# Nanobody substitutions at the interface with an oyster death domain-containing protein

The target was a death domain-containing protein from Ostreidae, possibly a single domain of it: MAGVQTTERPPTDKELLLVSKHIGADFQLLGVGLGLTNAQIEQIRMNHSFSVQTQIFQMLIAWRNKEGRQATVKKFLEAVNDSSIDVDGEELERIFQL

The starting binder was this nanobody, numbered sequentially along its chain: QVQLQESGGGLVQAGGSLRLSCAGSGRTDLIKSMAWFRQAPGKEREFVSSIRSSGGSTVYRDSVKGRFTIARDNAANAVYLQMNSLKPEDTAVYYCAAIGLVTGKKYWGQGTQVTVSS

Predicted complex (target, then binder):
């Protein structure tokens, strides 16, 4: 299956960047679902106040750094599903090569 | 992307038991939950029970609570339905379903017949 990738790996920087373009202003729900505190998310908002995409990207980087090897694509997708944020599942499939 | 194969159906007398199995293959890492549905002759397909891949949370239709138990073997990507105290009204084709993690698409098995005689 050429091009098909496992979900049992951490997402790459590029994958997180691409994903950040497809998540909207409701990203705080995802951040909490990933195990970040509201205080952590608000610090990211304040640090990057002029760019929601940058806020989302930095939030995802913070999650991956916090969880290390446990920050897998599968856990990310589970958090997206559980948080019910508005995101295009076909784009997530394309980005992660599913 | 996901293929499902049910087994374990058959003919049983009222009060008896059956254990259904559903084996999944393909991209089973993309499945958020697995479920059993059933369809009796002349009726619409109805939900029976489900189990999430993460955490193992279960749901049952009220009419089967206490009689049916769903269980999942995550390593085998399989789900089982233990059906006890069977009644004639449980007679149906039982379908396994898998619900996709990313898009919510449902994948269906071919079904297995359960017939409960009095």
């Amino acid at each position: 299956m050429a091009g098909v990738q496992t979900t049992e790996r951490p997402p790459t920087d590029k994958e997180l960047l691409l994903v950040s373009k497809h998540i909207g202003a409701d990203f705080q729900l995802l951040g909490v679902g990933l195990g970040l505190t509201n205080a952590q998310i608000e610090q990211i908002r304040m640090n990057h106040s002029f760019s929601v995409q940058t806020q989302i990207f930095q939030m995802l980087i913070a999650w991956r750094n916090k969880e290390g090897r446990q920050a897998t694509v599968k856990k990310f997708l589970e958090a997206v599903n559980d948080s019910s944020i508005d995101v295009d599942g076909e784009e997530l499939e394309r980005i992660f090569q599913l | 992307q996901v293929q499902l194969q049910e087994s374990g159906g058959g003919l049983v007398q009222a009060g008896g038991s059956l254990r259904l199995s559903c084996a999944g293959s393909g991209r089973t890492d993309l499945i958020k939950s697995m479920a059993w549905f059933r369809q009796a002759p002349g009726k619409e397909r109805e939900f029976v029970s489900s189990i999430r891949s993460s955490g193992g949370s279960t749901v049952y239709r009220d009419s089967v609570k206490g009689r049916f138990t769903i269980a999942r073997d995550n390593a085998a990507n399989a789900v089982y339905l233990q059906m006890n105290s069977l009644k004639p009204e449980d007679t149906a084709v039982y379908y396994c379903a898998a619900i996709g993690l990313v898009t919510g698409k449902k994948y269906w098995g071919q079904g297995t017949q359960v017939t409960v005689s009095s």

All structures and outcomes here came from comparing computer predictions of the interface, and none was measured.

## The CDR loops along the target's loops and helices

The first mutant combined p.Asp29Arg in CDR1 with p.Thr103Asn in CDR3. Against the starting design, it was predicted to bind far more weakly. Asp29 had hydrogen-bonded to target Thr7, and Thr103 had rested against target Gly89. The mutant could not be placed reliably on the target. Swapping a short acceptor for a long, positive donor plausibly broke the Thr7 bond, though either substitution could have contributed.

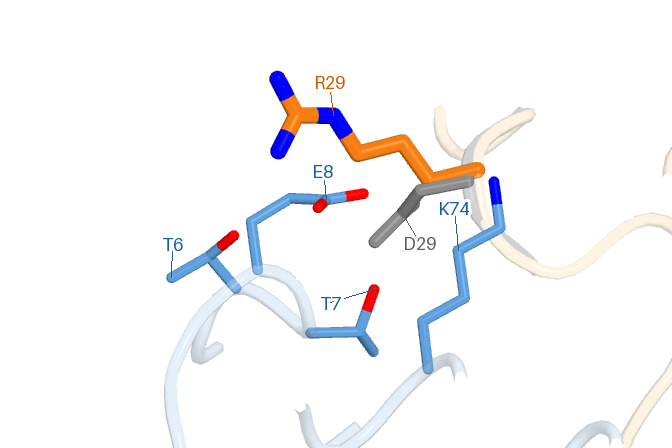
Binder p.Asp29Arg on the earlier pose, with the old side chain gray, the new one orange, and target Thr6, Thr7, Glu8 and Lys74 blue. The close-ups each come from a single predicted structure, whose polar contacts are dashed; a bond that most other predictions lack is treated as absent in the text.

When p.Leu101Ala was made alone in CDR3, predicted binding went down sharply. Leu101 had packed against a helical patch formed by target Leu77, Glu78 and Asn81. No dependable complex emerged with alanine, whose single methyl group was probably too small to cover that surface.

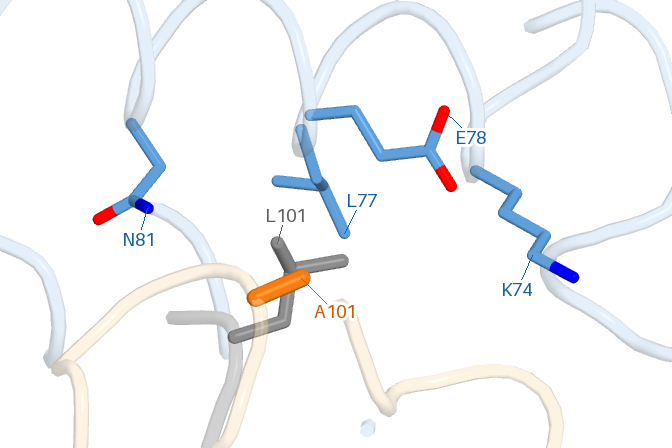
Binder p.Leu101Ala beside target Lys74, Leu77, Glu78 and Asn81.

The next mutant carried p.Arg27Tyr and p.Leu30Arg in CDR1, plus p.Thr103Arg, and its computed affinity was far below that of the running best. Arg27 had touched target Val4 and bonded to the backbone of target Gln5, while Leu30 had lain against target Leu98. Putting a charge into that leucine pairing, or a bulky arginine against target Gly89, could have hurt, but the new pose was too uncertain to tell.

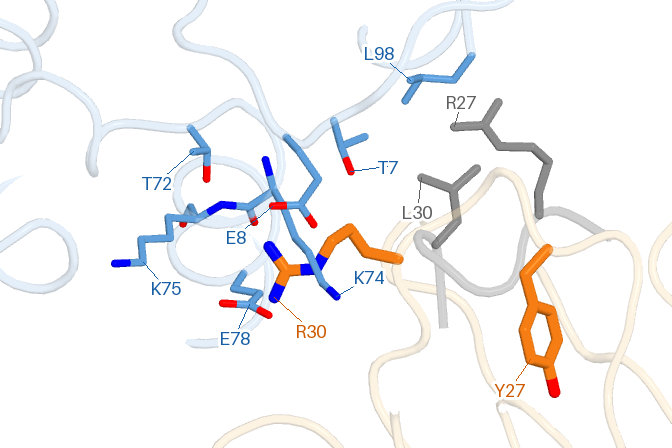
Binder p.Leu30Arg and p.Arg27Tyr on the earlier pose, with target residues including Thr7, Lys74 and Leu98.

Taking on p.Asp29Ser and the CDR2 substitution p.Ser54Asn resulted in a large predicted loss of binding. Asp29 and Ser54 had hydrogen-bonded to target Thr7 and Glu78, respectively. Both replacements were polar too, yet no convincing pose remained, suggesting that reach or charge mattered beyond polarity.

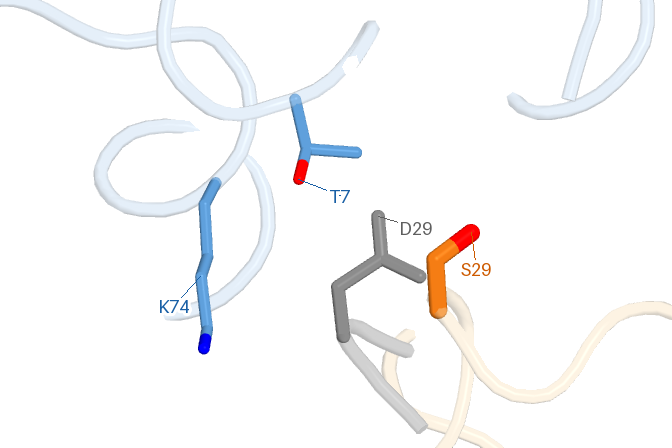
Binder p.Asp29Ser near target Thr7 and Lys74.

As for p.Lys32Pro in CDR1, this mutant was modelled to bind much worse. Lys32 had hydrogen-bonded to target Asn81. Proline has no donor and restricts the backbone, so either the missing bond or a distorted loop might explain why the binder found no clear placement.

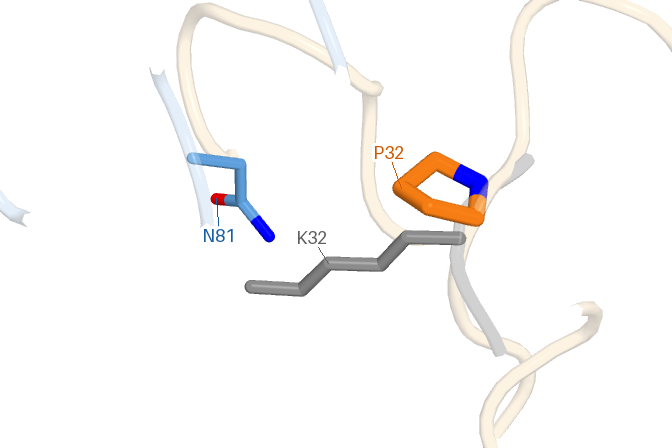
Binder p.Lys32Pro beside target Asn81.

Together, p.Arg52Lys in CDR2 and p.Lys105Ala in CDR3 left the nanobody a stronger predicted binder, and it became the running best. Arg52 had formed a salt bridge with target Asp82, whereas Lys52 had no consistent partner. Position 105 had none before or after, and Ser54 lost its hydrogen bond to target Glu78. These contacts did not explain the gain.

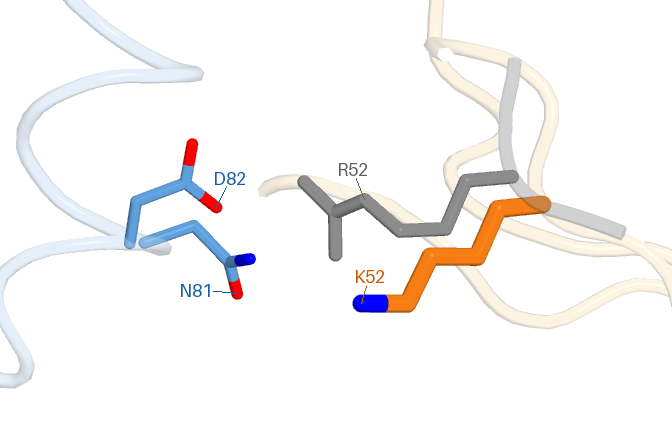
Binder p.Arg52Lys with target Asn81 and Asp82.

## CDR1 at the target's N-terminal loop, CDR3 at its helices

Set against the new running best, p.Asp29Ser alone was predicted to bind far more weakly. Asp29 had still been bonded to target Thr7, and with serine the pose became unreliable. This isolated the position: a shorter, neutral hydroxyl apparently could not stand in for the carboxylate.

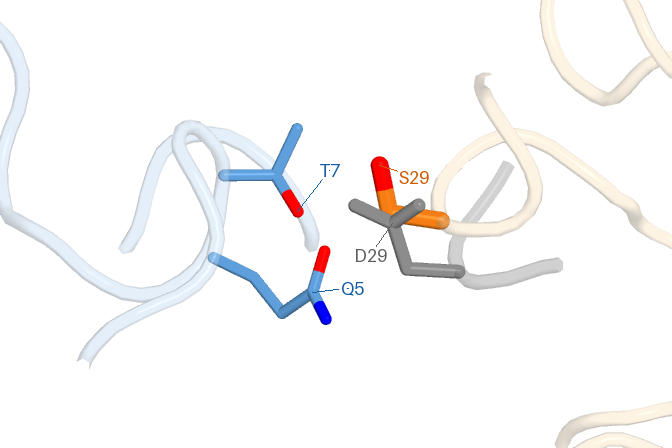
Binder p.Asp29Ser with target Gln5 and Thr7.

With p.Leu101Tyr and p.Thr103Ser, expected binding dropped steeply. Leu101 had covered target Leu77, Glu78 and Asn81, and Thr103 had met target Gly89, Glu90 and Glu93. Tyrosine may have been too large, while serine gave up a methyl group useful for packing. No trustworthy pose was available to separate these possibilities.

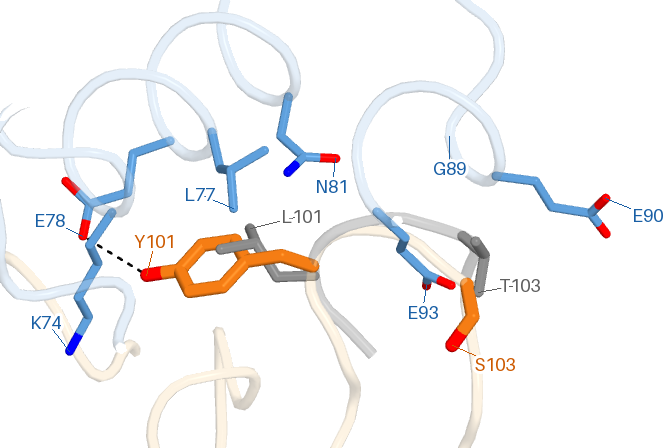
Binder p.Leu101Tyr and p.Thr103Ser with target residues including Leu77, Asn81, Gly89 and Glu93.

For the mutant combining p.Lys32Leu with p.Ile99Thr and p.Gly104Arg in CDR3, computed affinity seemed about the same, so the running best stayed. Leu32 replaced the lysine's bond to target Asn81 with a backbone bond and packed against target Leu77, Glu78 and Asn81. Position 99 remained without a stable contact, and Arg104 only grazed target Glu90.

The binder also shifted. Ser33 and Lys52 gained hydrogen bonds to target Asn81, and Ser54 settled against target Glu78. Meanwhile, Leu101 left target Glu78, and Val102 left target Leu77 and Gly89. The gains and losses may have cancelled.

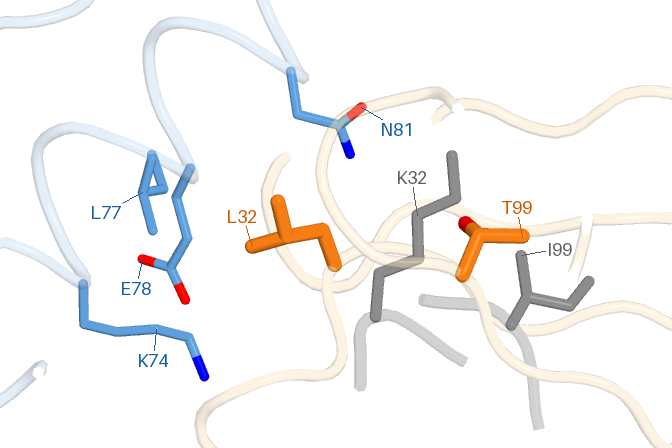
Binder p.Lys32Leu and p.Ile99Thr with target Lys74, Leu77, Glu78 and Asn81.

Adopting p.Gly104Arg alone brought a predicted loss of binding. Where glycine had made no lasting contact, arginine just brushed target Asn81. That asparagine gained a hydrogen bond to the binder's Leu101 backbone but lost the one to Lys32. Possibly the positive side chains at binder positions 32 and 104 competed for the same spot.

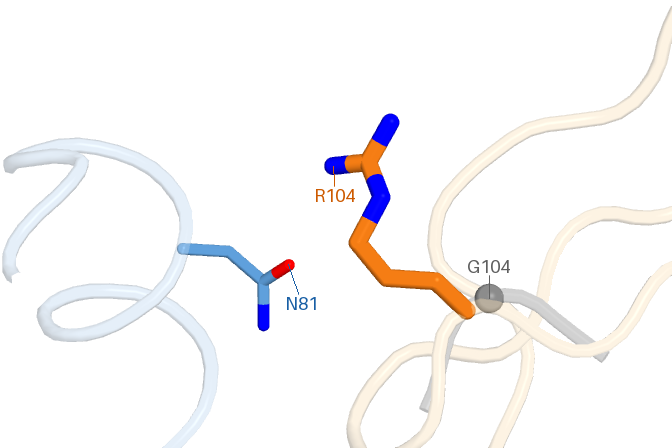
Binder p.Gly104Arg beside target Asn81.

The verdict on p.Ser54Thr with p.Leu101Gly was much worse predicted binding. Ser54 had only skimmed target Glu78, whereas Leu101 had packed on the helical patch, and the mutant had no well-defined pose. Given the earlier alanine result, removing the leucine side chain was the likelier cause.

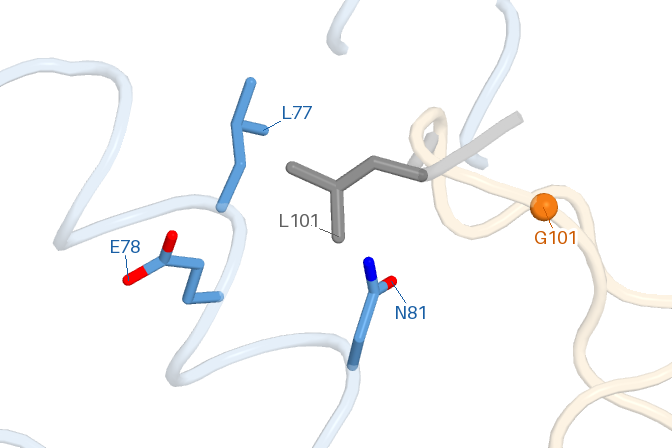
Binder p.Leu101Gly with target Leu77, Glu78 and Asn81.

The CDR1 trio p.Arg27Leu, p.Asp29Trp and p.Leu30Met made for a far weaker predicted binder. Arg27 had been in marginal contact with target Leu98, Leu30 had packed against it, and Asp29 had bonded to target Thr7. The new contacts could not be assigned, but replacing the carboxylate with a bulky ring was a reasonable suspect.

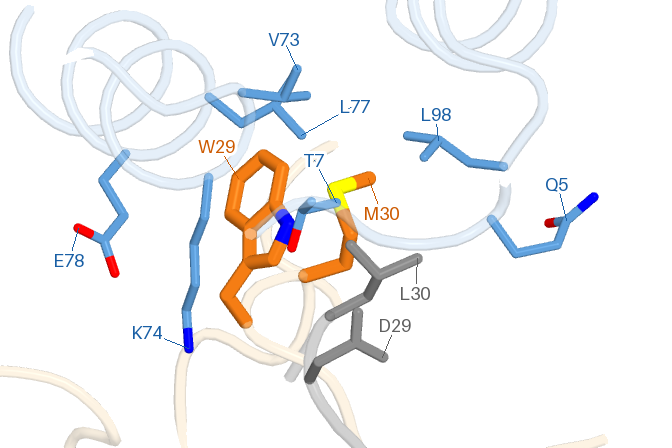
Binder p.Asp29Trp and p.Leu30Met on the earlier pose, with target residues including Thr7, Lys74 and Leu98.

## Around target Asn81 and Asp82

Compared with the running best, the mutant with p.Lys32Leu, p.Gly100Ser and p.Gly104Arg was predicted to bind tighter, and all three were carried forward. Leu32 now packed against target Asn81, while Arg104 took over the lysine's role of hydrogen-bonding to it. Leu101 traded its packing on that residue for a backbone bond. Lys52 gained a salt bridge to target Asp82 and Ser54 regained its bond to target Glu78, although Val102 lost contact with target Leu77 and Thr103 with target Gly89.

Removing Lys32 may have freed target Asn81 for Arg104. However, the same pair had brought no gain alongside p.Ile99Thr. Ser100, which like the glycine had no steady partner, may therefore have helped shape CDR3, or Thr99 may have been a handicap.

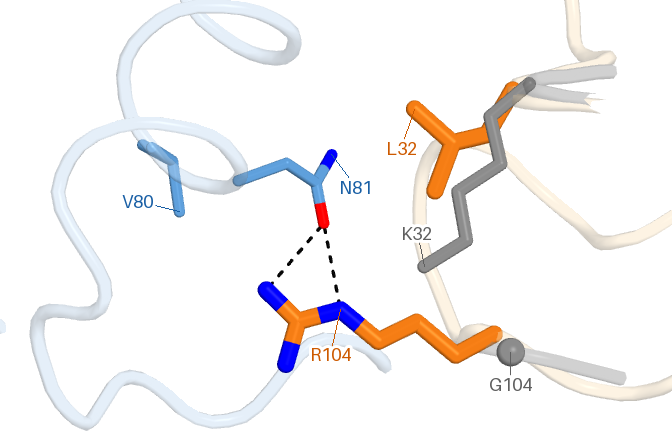
Binder p.Lys32Leu and p.Gly104Arg with target Val80 and Asn81.

When p.Asp29Glu, p.Val102Ile and p.Thr103Leu were introduced, modelled binding fell a long way. Asp29 had lightly touched target Thr6, Thr7 and Lys74. Val102 had nestled among target Gly89, Leu92, Glu93 and Leu98, and Thr103 had leaned on target Glu90. Every replacement was larger, so crowding was plausible, though there was no credible pose to confirm it.

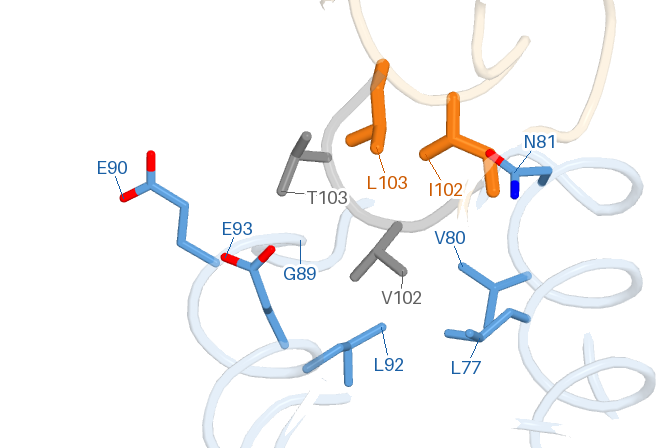
Binder p.Val102Ile and p.Thr103Leu on the earlier pose, with target residues including Gly89, Glu90, Leu92 and Glu93.

Adding p.Ser53Trp and p.Gly55Asp in CDR2 gave a higher computed affinity, making this mutant the running best. Neither position held a consistent target contact before or after, and Ser54 lost its bond to target Glu78. An effect on loop shape was possible, but the contacts offered no explanation.

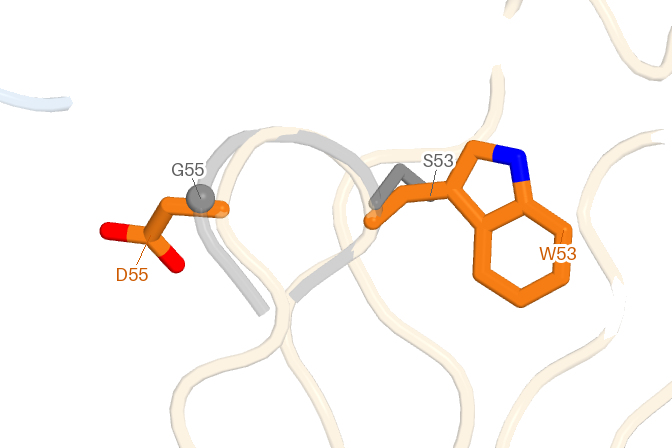
Binder p.Ser53Trp and p.Gly55Asp, with no target residue near enough to draw.

The result of p.Leu32Tyr, p.Ser33Ala and p.Lys52Arg together was a predicted loss of binding. Tyr32 kept the packing on target Asn81 and added a hydrogen bond to target Asp82. Arg52 preserved the salt bridge to that aspartate, and position 33 stayed without a regular partner. The cause was not evident from the contacts, and the extra hydrogen bond did not guarantee a better design.

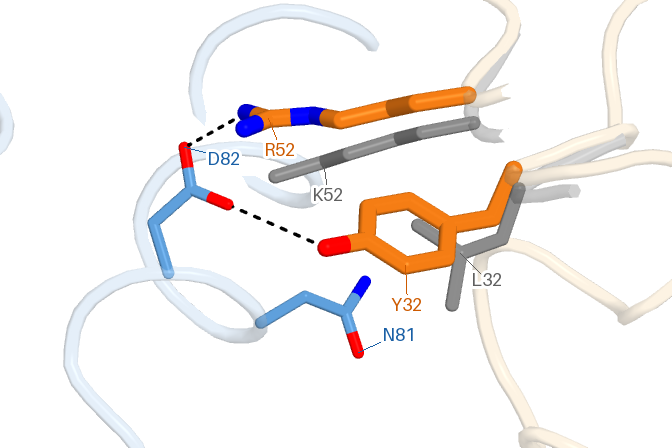
Binder p.Leu32Tyr and p.Lys52Arg with target Asn81 and Asp82.

## The target's Leu77 patch and the binder's CDR1

In the case of p.Leu101Val, the mutant was expected to bind better, and it became the running best. Valine kept the packing on target Leu77 and Glu78 and the backbone bond to target Asn81. The new contacts appeared in CDR1: Asp29 bonded to target Thr6 and, through its backbone, to target Thr7, while the Ile31 backbone bonded to target Lys74. A shorter branched side chain may have covered the patch while letting CDR1 sit closer.

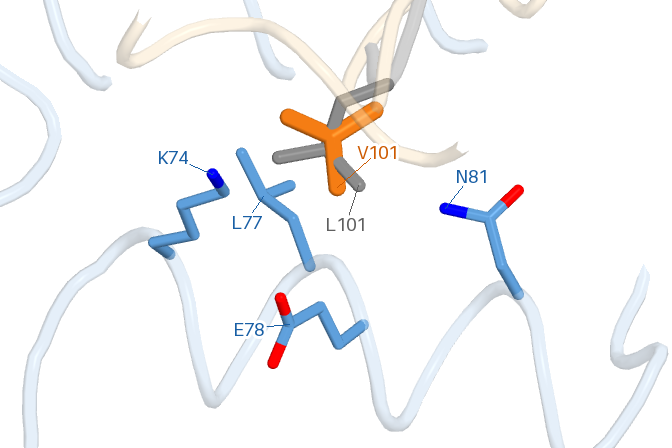
Binder p.Leu101Val with target Lys74, Leu77, Glu78 and Asn81.

Combining p.Asp29Ser with p.Leu32Ala left a much weaker predicted binder. Asp29 had been hydrogen-bonded to target Thr6 and Thr7, and Leu32 had rested on target Asn81. The mutant could not be positioned with confidence. Serine at 29 had already been damaging alone, and trimming Leu32 may have added to the cost.

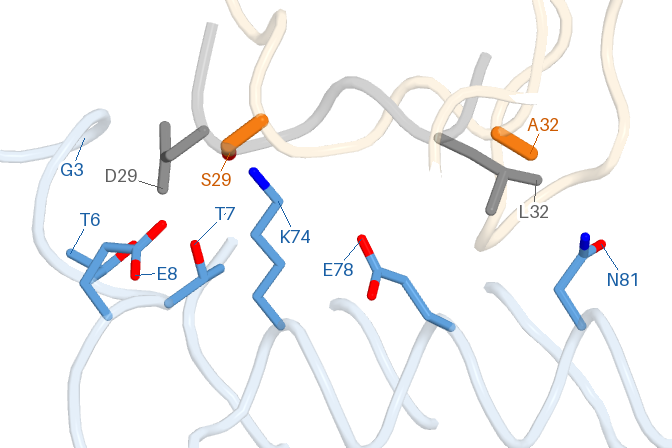
Binder p.Asp29Ser and p.Leu32Ala with target residues including Thr6, Thr7 and Asn81.

## The whole interface

The best design overall was the running best after p.Leu101Val, which also carried p.Lys32Leu, p.Arg52Lys, p.Ser53Trp, p.Gly55Asp, p.Gly100Ser, p.Gly104Arg and p.Lys105Ala. It was predicted to bind far better than the start, with a confidently modelled interface.

Its sequence was: QVQLQESGGGLVQAGGSLRLSCAGSGRTDLILSMAWFRQAPGKEREFVSSIKWSDGSTVYRDSVKGRFTIARDNAANAVYLQMNSLKPEDTAVYYCAAISVVTRAKYWGQGTQVTVSS

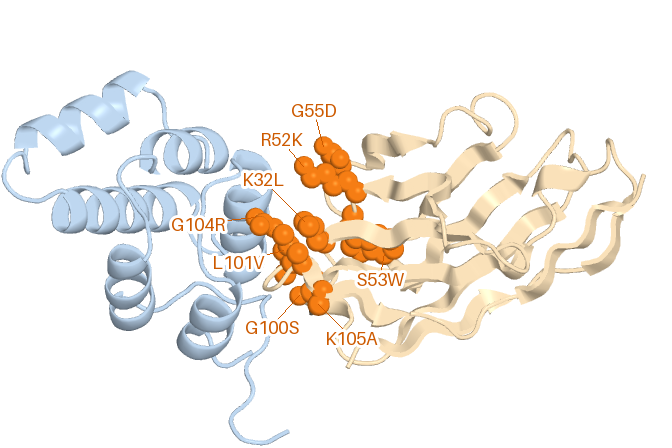
The whole final complex, with the target pale blue, the binder pale orange and side chains that differ from the start as orange spheres.

In CDR1, the predictions favored aspartate at 29 for hydrogen bonds to target Thr6 and Thr7. It was flanked by Arg27 at the backbone of target Gln5 and Leu30 against target Leu98, neither of which was changed alone. In CDR3, they favored a medium, branched hydrophobic residue at 101 against target Leu77 and Glu78, with valine ahead of leucine. Next to it, Val102 covered target Leu77, Leu92, Glu93 and Leu98.

Around target Asn81, the favored arrangement was nonpolar Leu32 for packing and Arg104 as a donor, accompanied by Ser100, with positive Lys52 pairing with target Asp82. These residues were favored only in combinations, as were Trp53, Asp55 and Ala105, which had no steady target contacts.

The clearest things to avoid, by prediction, were serine at 29, alanine at 101, proline at 32, and Arg104 added alone while Lys32 remained. Every other replacement of Asp29, glycine or tyrosine at 101, and all changes to Leu30, Val102 or Thr103 also fared badly, but only in mutants where the blame could not be assigned to one substitution.